Mutating an antibody Fv against a polymerase nucleotidyl transferase domain

Our target is a polymerase nucleotidyl transferase domain-containing protein from the Terrabacteria group.

Here is its sequence: MDPIVGDRLEEVAALCRAANIRRLDLFGSAALGTVDPETSDLDYVVDLGEYEPGVAMRYLRFAEALGTLFGRAVDLGTVPSIKDPTFKAEVDRTSRRIFGEQ

And here is the starting Fv, numbered sequentially along each chain: VH: EVQLQQSGAELVRPGASVKLSCTTSGFTLKDVFIHWVKQRPEQGLEWIGRLYPPDGYTKYDPKFQGKATITVDTSSNTAYLHLSSLTSEDTAVYYCDGRYILQDMDYWGPGTSVTVSS VL: DIVMTQSPSSLTVTTGEKVTMTCKSSQSLKGKFRRNYFVTWYQQKPGQSPKLLIYWASKRQSGVPDRFTGSGSGTDFTLSISGVQAEDLAVYYCQNNNGGIFTFGAGTKLELK

Backbone model:
Amino acid sequence: MDPIVGDRLEEVAALCRAANIRRLDLFGSAALGTVDPETSDLDYVVDLGEYEPGVAMRYLRFAEALGTLFGRAVDLGTVPSIKDPTFKAEVDRTSRRIFGEQ
Amino acid sequence: EVQLQQSGAELVRPGASVKLSCTTSGFTLKDVFIHWVKQRPEQGLEWIGRLYPPDGYTKYDPKFQGKATITVDTSSNTAYLHLSSLTSEDTAVYYCDGRYILQDMDYWGPGTSVTVSS
Amino acid sequence: DIVMTQSPSSLTVTTGEKVTMTCKSSQSLKGKFRRNYFVTWYQQKPGQSPKLLIYWASKRQSGVPDRFTGSGSGTDFTLSISGVQAEDLAVYYCQNNNGGIFTFGAGTKLELK
């Protein structure tokens, strides 16, 4: 795991608890430790837990806060939003749990 | 009620430094992202940088690296903007903006006027 | 880096008219999974701090009148004011939050005729 994320896991966990996140996974270059400091986005898959009224707002607030925490753009997906089989295989291959139980 | 209070107007000479303050009331700094914004007379808004108080992590616009330093004293709920090597281009109003974590609101201070004159 | 380009630089209108101003980003704000349009519109009246009107491109802040409408996607974003009133005299700024990095447009000044 790239130190850009690895050095901040307590802050990520605090943000996840505040947003009532069930699980958060990191994938791609940050999970592999190959972040390009100039160009790489941070790629996450989130499990928001139960879909209650306001879940879309909770998603957007969490995505904005996560990007702000790291000072760089983030791409935040959910498992249902990953449709392309090639992309799904890449996510599965590189993914690493950073918050929540397996 | 959440408010940001900013330090008073500054009149300074070229080459000097100044330290501006931004104090929260109604919540603690650990709950916000703090941004600093510059506005020269009759001009638009320029983002200087931001701070996350719990870990002190900062990010600056490259234009302000070496000019501006953002710090925090969490025990007093106060964020600071330090400006060095002042020139006439630094004459502006400086705003602090607090964005509460996981809320859809931001809070702007009233601004601090800095005048750099010889 | 993202640049936000506002147009027009100023508008002169009479009360009751509809106005539209635009903000264009230098890159698409679309992400890999969802469109995360972290575009904010601010109103700044003379001598005052900026006031948030619209966030996430289209969500009106609490207490902002219905005559203010934000829209847009990709690179193109608009702020519309239906039935402009005297208290709407201000400079309007768009702003993008790209991972906690703020980029402001140059502003659109709204004046009454």

Every structure and every effect on binding here is a computer prediction, not a measurement.

We begin with light Phe38→Arg. This phenylalanine sits in CDR-L1 and rests against Ala63 and Glu64 on a target helix. In the prediction, the variant looks like a worse binder than the starting design. It has no reliable pose, so we cannot say where the arginine goes. You might expect it to pair with the glutamate, but a flat ring probably suits this helix surface better than a flexible, charged chain.

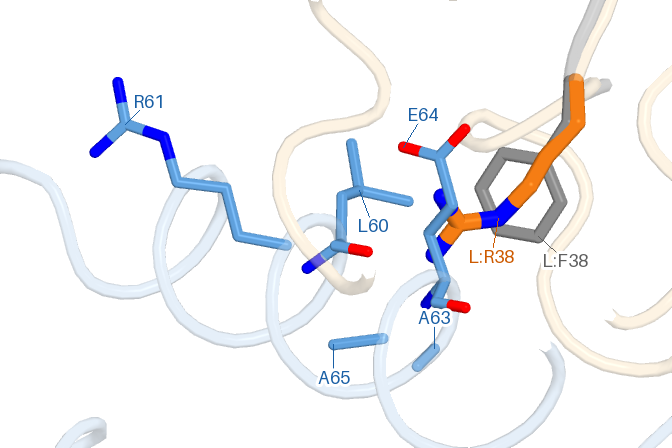
Light Phe38→Arg overlaid on the earlier pose, with the old side chain in gray, the new one in orange, and target residues including Ala63 and Glu64 in blue. Only one of the repeated predictions is pictured each time, with dashes for its possible hydrogen bonds; the text counts only contacts that most of the models share.

The next step is light Phe33→Tyr/Arg34→Ser, in the same loop. Phe33 lies against target Phe27, Asp75, Leu76, Gly77, Ile82 and Phe87, while Arg34 leans on target Tyr59. The pair is flagged for a large predicted loss of affinity, and its new contacts are uncertain. A hydroxyl could be costly to bury in that mostly nonpolar patch, and serine may be too short to replace the arginine, but we cannot separate the two effects.

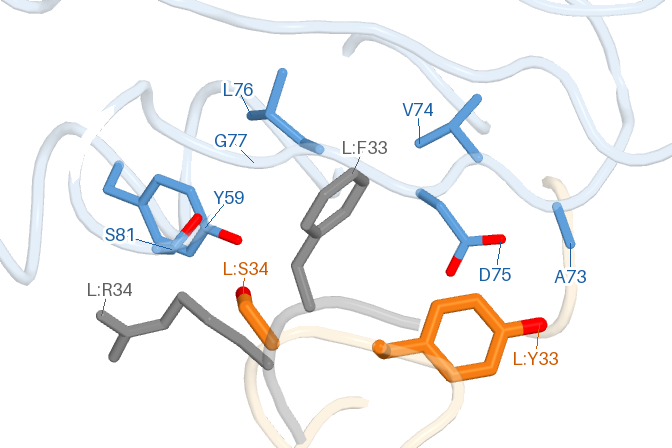
Light Phe33→Tyr/Arg34→Ser overlaid on the earlier pose, near target Tyr59, Asp75, Leu76 and Gly77.

Now take heavy Leu102→Ile, in CDR-H3. The leucine nestles among target Leu15, Ala18, Ala19 and Arg61, all on helices. When we assess this variant, its predicted binding is weaker than that of the starting design, with no dependable pose. The two side chains are equally large and similarly greasy, so shape is the likely issue: isoleucine branches closer to the backbone.

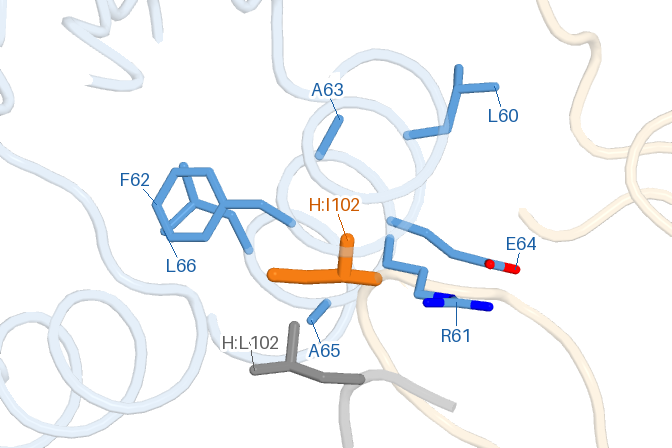
Heavy Leu102→Ile overlaid on the earlier pose, beside target Arg61, Phe62 and Ala65.

Then comes heavy Asp104→Val/light Phe33→Asp. The aspartate in CDR-H3 forms a salt bridge with target Arg61, and the phenylalanine covers the patch around target Leu76 and Phe87. This variant is predicted to be strongly affinity-lowering. We have no trustworthy structure, but chemistry makes both mutations suspect. Valine cannot form a salt bridge, and the new aspartate would bring a negative charge to a greasy surface beside target Asp75.

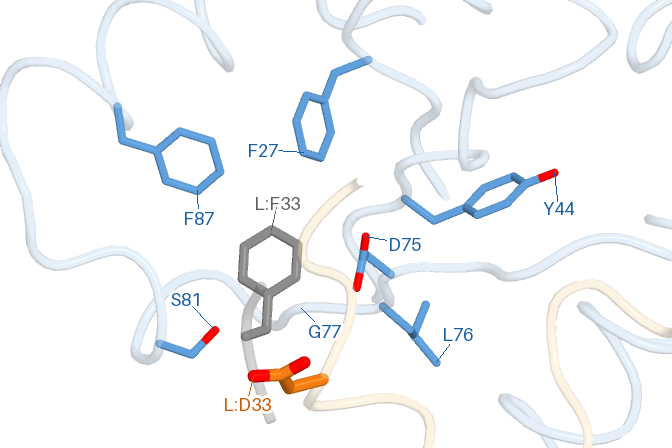
Light Phe33→Asp overlaid on the earlier pose, with target Phe27, Asp75, Leu76 and Phe87.

We move to CDR-L3 for light Gly99→Ser. The glycine only grazes target Gly67, Thr68, Gly71, Arg72 and Ala73, where a helix runs into a loop. As modelled, the serine variant looks like a poorer binder than the starting design, and its placement is unclear. Such light contacts explain little, though there may be no room for a side chain, or the loop may need a backbone shape that glycine adopts most easily.

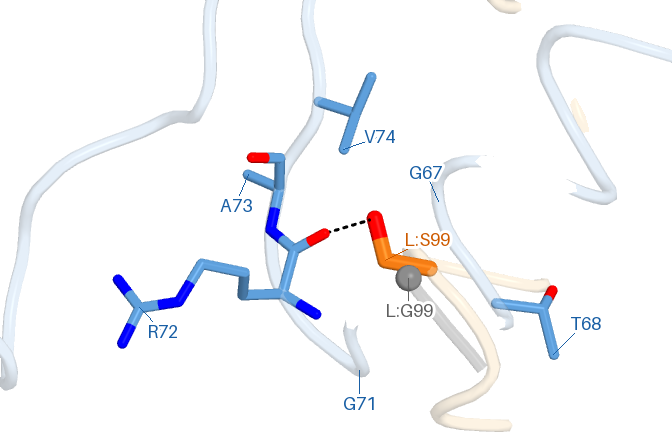
Light Gly99→Ser beside target Gly67, Thr68, Gly71 and Arg72.

Next is heavy Arg99→Gly. This CDR-H3 arginine makes a salt bridge with target Glu64, which also takes hydrogen bonds from light Trp56 and light Asn97. The prediction flags a large drop in affinity and leaves the pose unresolved. Glycine removes the charged partner from that network and may also loosen the loop, and either could account for the loss.

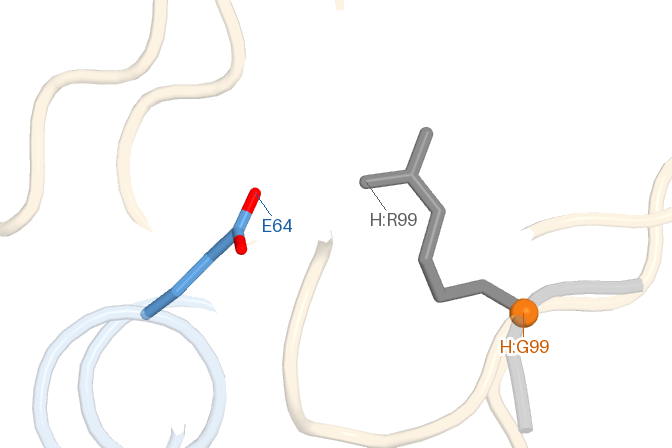
Heavy Arg99→Gly overlaid on the earlier pose, with target Glu64.

The following step, heavy Phe33→Leu/light Phe33→His, changes a phenylalanine on each chain. The heavy one, in CDR-H1, lies on target Ala65, Thr68 and Leu69, and the light one is our ring by target Leu76 and Phe87. Here the computed binding is much weaker than that of the starting design, and no clear pose emerges. Leucine is smaller and histidine more polar, so nonpolar packing may suffer at either site.

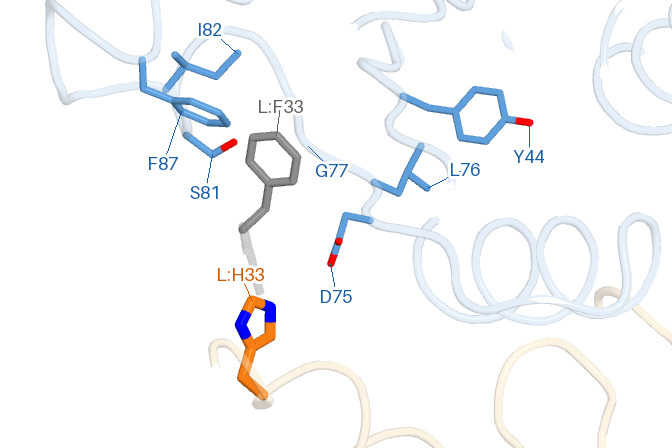
Light Phe33→His overlaid on the earlier pose, with target Leu76, Gly77, Ile82 and Phe87.

Now two familiar mutations come together, heavy Leu102→Ile/light Phe33→Tyr. The leucine touches the target helix carrying Leu15, and the phenylalanine touches the target strand carrying Leu76. The prediction marks the variant as sharply affinity-lowering, with no contacts we can trust. The isoleucine alone cost less, which suggests that the tyrosine adds a penalty of its own, perhaps through its hydroxyl.

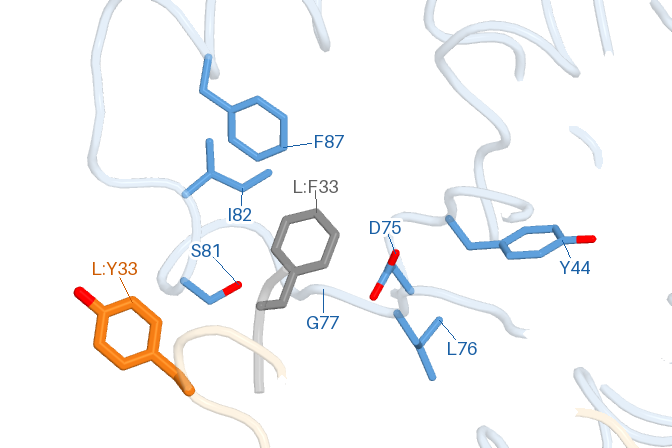
Light Phe33→Tyr overlaid on the earlier pose, with target Asp75, Leu76, Ile82 and Phe87.

In CDR-L1 again, we have light Phe33→Tyr/Asn36→Trp. The phenylalanine occupies the same patch, and the asparagine just brushes target Tyr59, Leu60 and Val74. This looks like a far worse binder in the prediction, so the starting design remains the best design so far. The variant cannot be placed reliably. Tryptophan might crowd the site, but with the tyrosine present we cannot judge it separately.

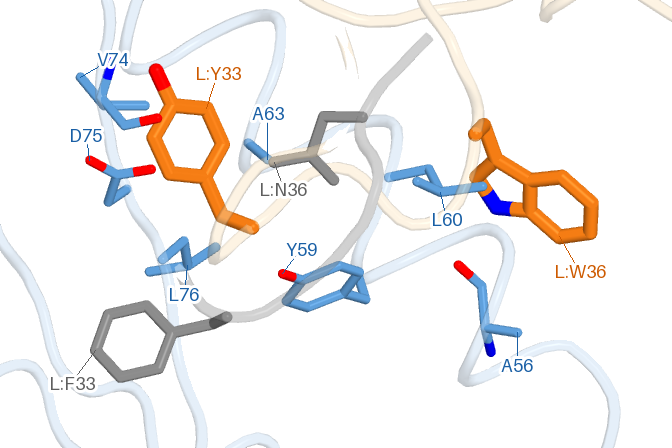
Light Phe33→Tyr/Asn36→Trp overlaid on the earlier pose, near target Tyr59, Leu60, Val74 and Leu76.

Let us turn to CDR-H2 and heavy Tyr52→Ser. The tyrosine presses against target Glu11 and Leu69. The flag here is a predicted gain in affinity, and this becomes the best design so far. The serine keeps only a faint contact with Leu69, so its own contacts do not explain the gain. Possibly, removing a bulky ring lets the neighboring loops settle more comfortably on the target.

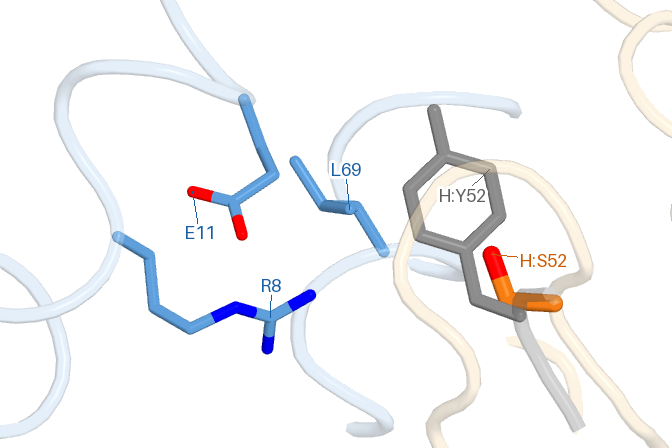
Heavy Tyr52→Ser with target Arg8, Glu11 and Leu69.

With heavy Ser52 carried forward, we come to heavy Tyr57→Trp in the same loop. At this point the tyrosine only skims target Arg8. The variant's modelled binding is much weaker than that of the best design so far, and its pose is uncertain. So slight a contact hardly accounts for that, although the larger ring may not fit, or the tyrosine hydroxyl may matter.

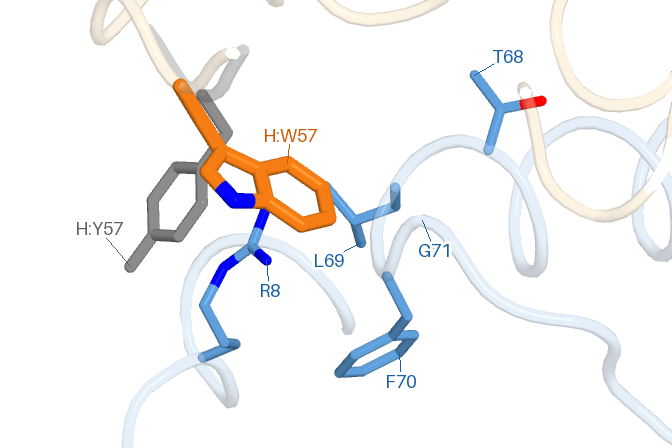
Heavy Tyr57→Trp overlaid on the earlier pose, near target Arg8, Leu69 and Phe70.

Next we have heavy Leu102→Phe/light Gly99→His. The leucine now reaches target Phe62 as well as Leu15, Ala18, Ala19 and Arg61, and the glycine still lies lightly against the target loop around Arg72. The variant is classed as strongly affinity-lowering in the prediction, without a credible pose. Both mutations add bulk where subtler changes were already unfavorable, so crowding at either site is plausible.

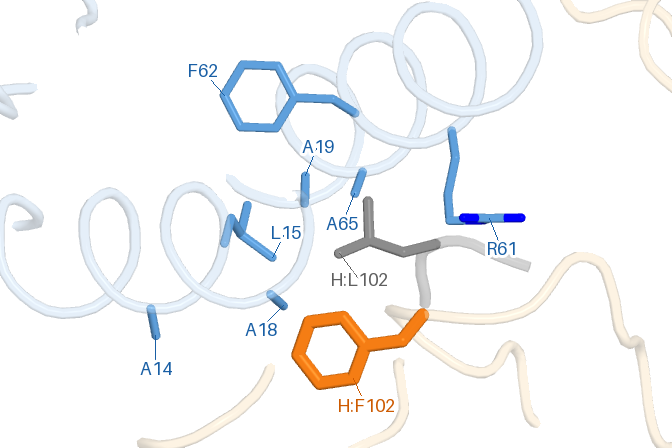
Heavy Leu102→Phe among target Leu15, Ala18, Ala19, Arg61 and Phe62.

Consider now heavy Tyr57→Asp/light Gly31→Tyr. The old residues make only glancing contacts, the tyrosine with target Arg8 and the CDR-L1 glycine with target Asp75. By computation, this looks like a much poorer binder than the best design so far. There is no firm pose to tell us why. Both variants that replace heavy Tyr57 fare badly, which hints that it matters, but the light mutation could contribute here too.

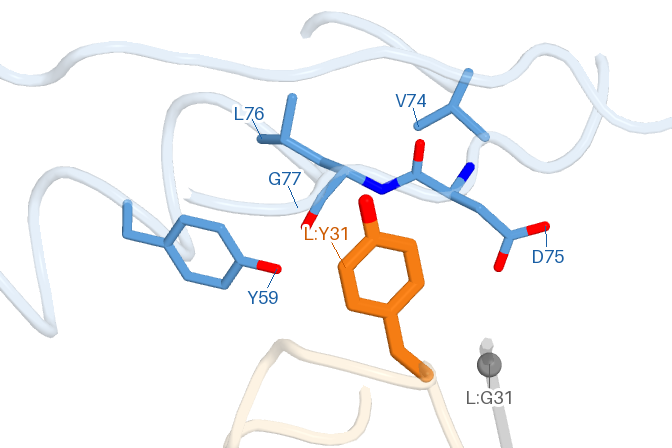
Light Gly31→Tyr overlaid on the earlier pose, beside target Val74, Asp75 and Leu76.

The next step is heavy Pro54→Arg/light Lys32→Arg. The proline, in CDR-H2, has no consistent contact with the target. The lysine, in CDR-L1, forms a salt bridge with target Asp43 and lies against target Asp75, with a backbone hydrogen bond to it. This pair is flagged for a predicted affinity gain, and both mutations join heavy Ser52 in the best design so far.

Heavy Arg54 only grazes target Ala14, while light Arg32 now makes its salt bridge with target Asp75. Elsewhere, light Arg34 gains contact with target Leu60, and light Gly99 forms a backbone-to-backbone hydrogen bond with target Arg72. The light chain may be seated better, but neither mutation can take the credit alone.

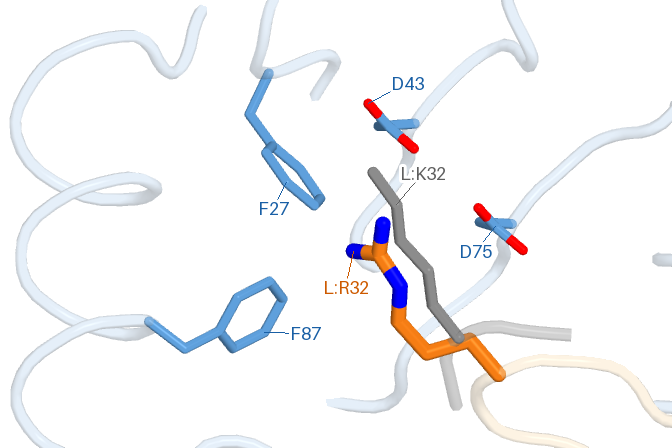
Light Lys32→Arg with target Phe27, Asp43, Asp75 and Phe87.

On that background we make heavy Asp104→Ser, changing the aspartate that pairs with target Arg61. We find its predicted binding weaker than that of the best design so far, so the aspartate stays. Serine scarcely reaches Arg61, and light Arg34 loses its contact with target Leu60. A small, neutral polar group apparently cannot stand in for the charge, which also fits the earlier variant with valine here.

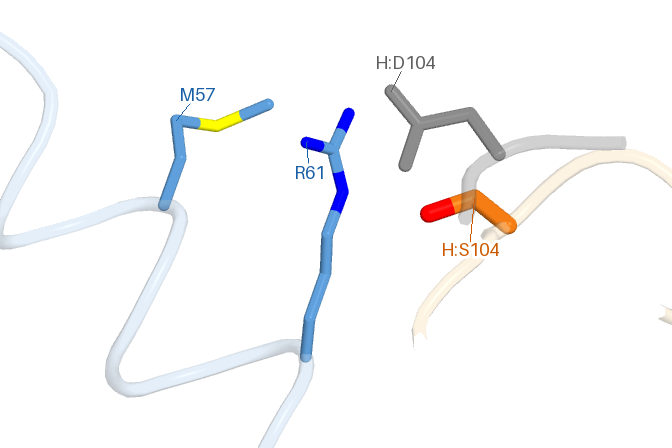
Heavy Asp104→Ser with target Met57 and Arg61.

Now we try light Gly31→Arg. In the current design this glycine has no lasting contact with the target. The variant is predicted to be affinity-enhancing, and we carry it forward. The arginine forms salt bridges with target Asp41 and Asp75, and heavy Arg54 comes to rest against target Glu11. A long, positive side chain probably suits this acidic patch, offering a charge that neither glycine nor the earlier tyrosine could supply.

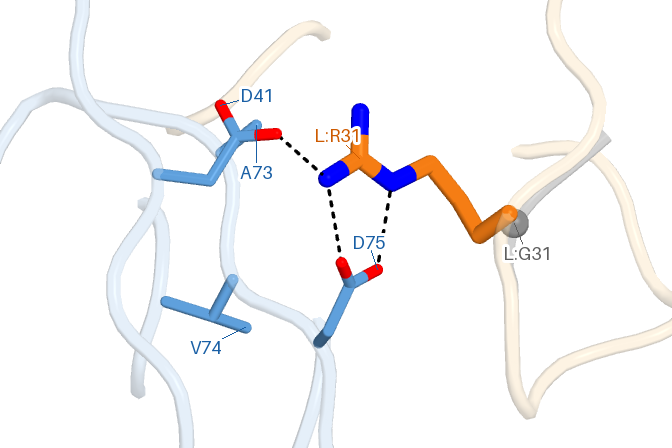
Light Gly31→Arg with target Asp41, Val74 and Asp75.

A little further along the loop is light Arg34→Val. The arginine currently lies against target Leu60. The valine variant looks like a worse binder in the prediction than the best design so far, and we leave it behind. Valine contacts target Tyr59 instead, and light Arg32 regains a salt bridge with target Asp75 that had lapsed. That seems not to compensate, perhaps because this position needs arginine's reach or charge.

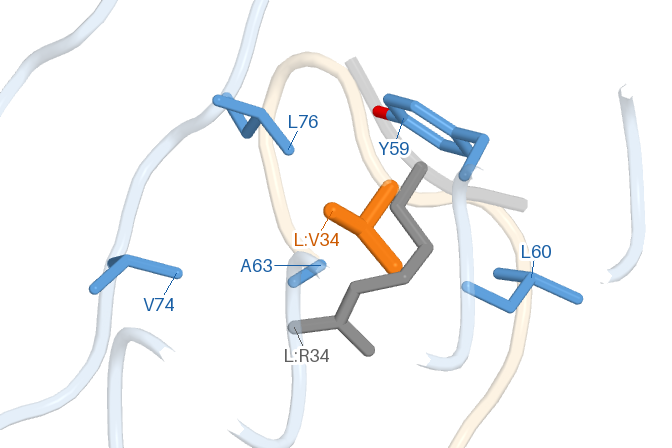
Light Arg34→Val near target Tyr59, Leu60 and Ala63.

Back in CDR-H2, we take heavy Arg54→Tyr, replacing the arginine that leans on target Glu11. Its binding is computed to be weaker than that of the best design so far, so the arginine stays. The tyrosine actually touches more of the target, at Glu11, Ala14, Leu15 and Leu69, and heavy Ile101 picks up target Ala65. But heavy Tyr57 loses a hydrogen bond it had acquired to the backbone of target Phe70, and heavy Leu102 loses target Phe62 and Ala65. The ring may win its local contacts by shifting its neighbors away from better ones.

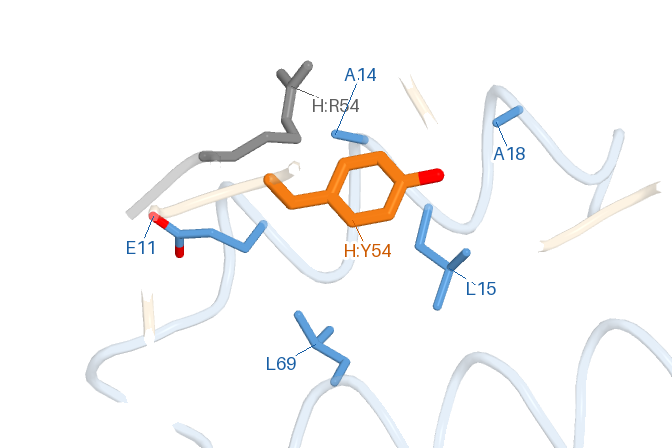
Heavy Arg54→Tyr with target Glu11, Ala14, Leu15 and Leu69.

The best design overall therefore carries heavy Tyr52→Ser/Pro54→Arg and light Gly31→Arg/Lys32→Arg. It is predicted to bind far better than the starting design, and its interface is modelled with confidence.

Here is its sequence: VH: EVQLQQSGAELVRPGASVKLSCTTSGFTLKDVFIHWVKQRPEQGLEWIGRLSPRDGYTKYDPKFQGKATITVDTSSNTAYLHLSSLTSEDTAVYYCDGRYILQDMDYWGPGTSVTVSS VL: DIVMTQSPSSLTVTTGEKVTMTCKSSQSLKRRFRRNYFVTWYQQKPGQSPKLLIYWASKRQSGVPDRFTGSGSGTDFTLSISGVQAEDLAVYYCQNNNGGIFTFGAGTKLELK

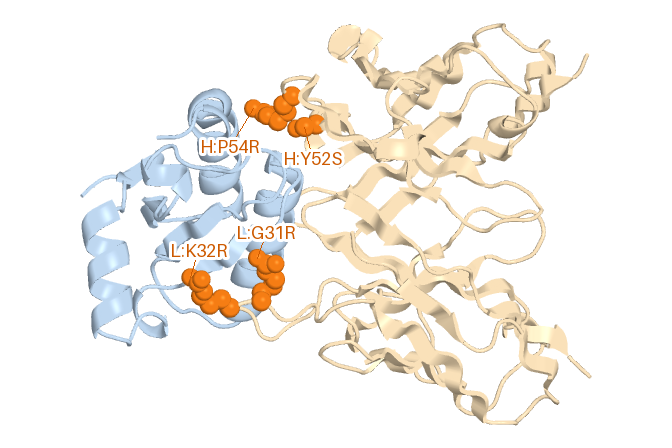
The whole final complex, with the target in pale blue, the binder in pale orange and the side chains that differ from the start as orange spheres.

So what does this target want from a binder? Along the target helix that carries Arg61 and Glu64, the predictions favor matched charges, with heavy Asp104 facing the first and heavy Arg99 the second, backed by hydrogen bonds from light Trp56 and Asn97. Around those pairs they favor closely fitting nonpolar side chains: heavy Leu102, light Phe38 and probably heavy Phe33, which was never changed alone.

In CDR-L1, they favor light Phe33 on the patch around target Leu76 and Phe87, with arginines around it. Light Arg31 pairs with target Asp41 and Asp75, light Arg32 ends up against target Phe87, and light Arg34 reaches target Leu60. In CDR-H2, they favor a small serine at heavy 52, arginine over tyrosine at heavy 54, and the original tyrosine at heavy 57.

The predictions argue against removing either CDR-H3 salt bridge, reshaping heavy Leu102, or giving light Gly99 a side chain. Every variant with a more polar residue at light 33 also fares badly, although each carries a second mutation. And they give us no reason to add bulk just to gain contacts, since at heavy 52 and 54 the favored side chain is the one that touches less of the target.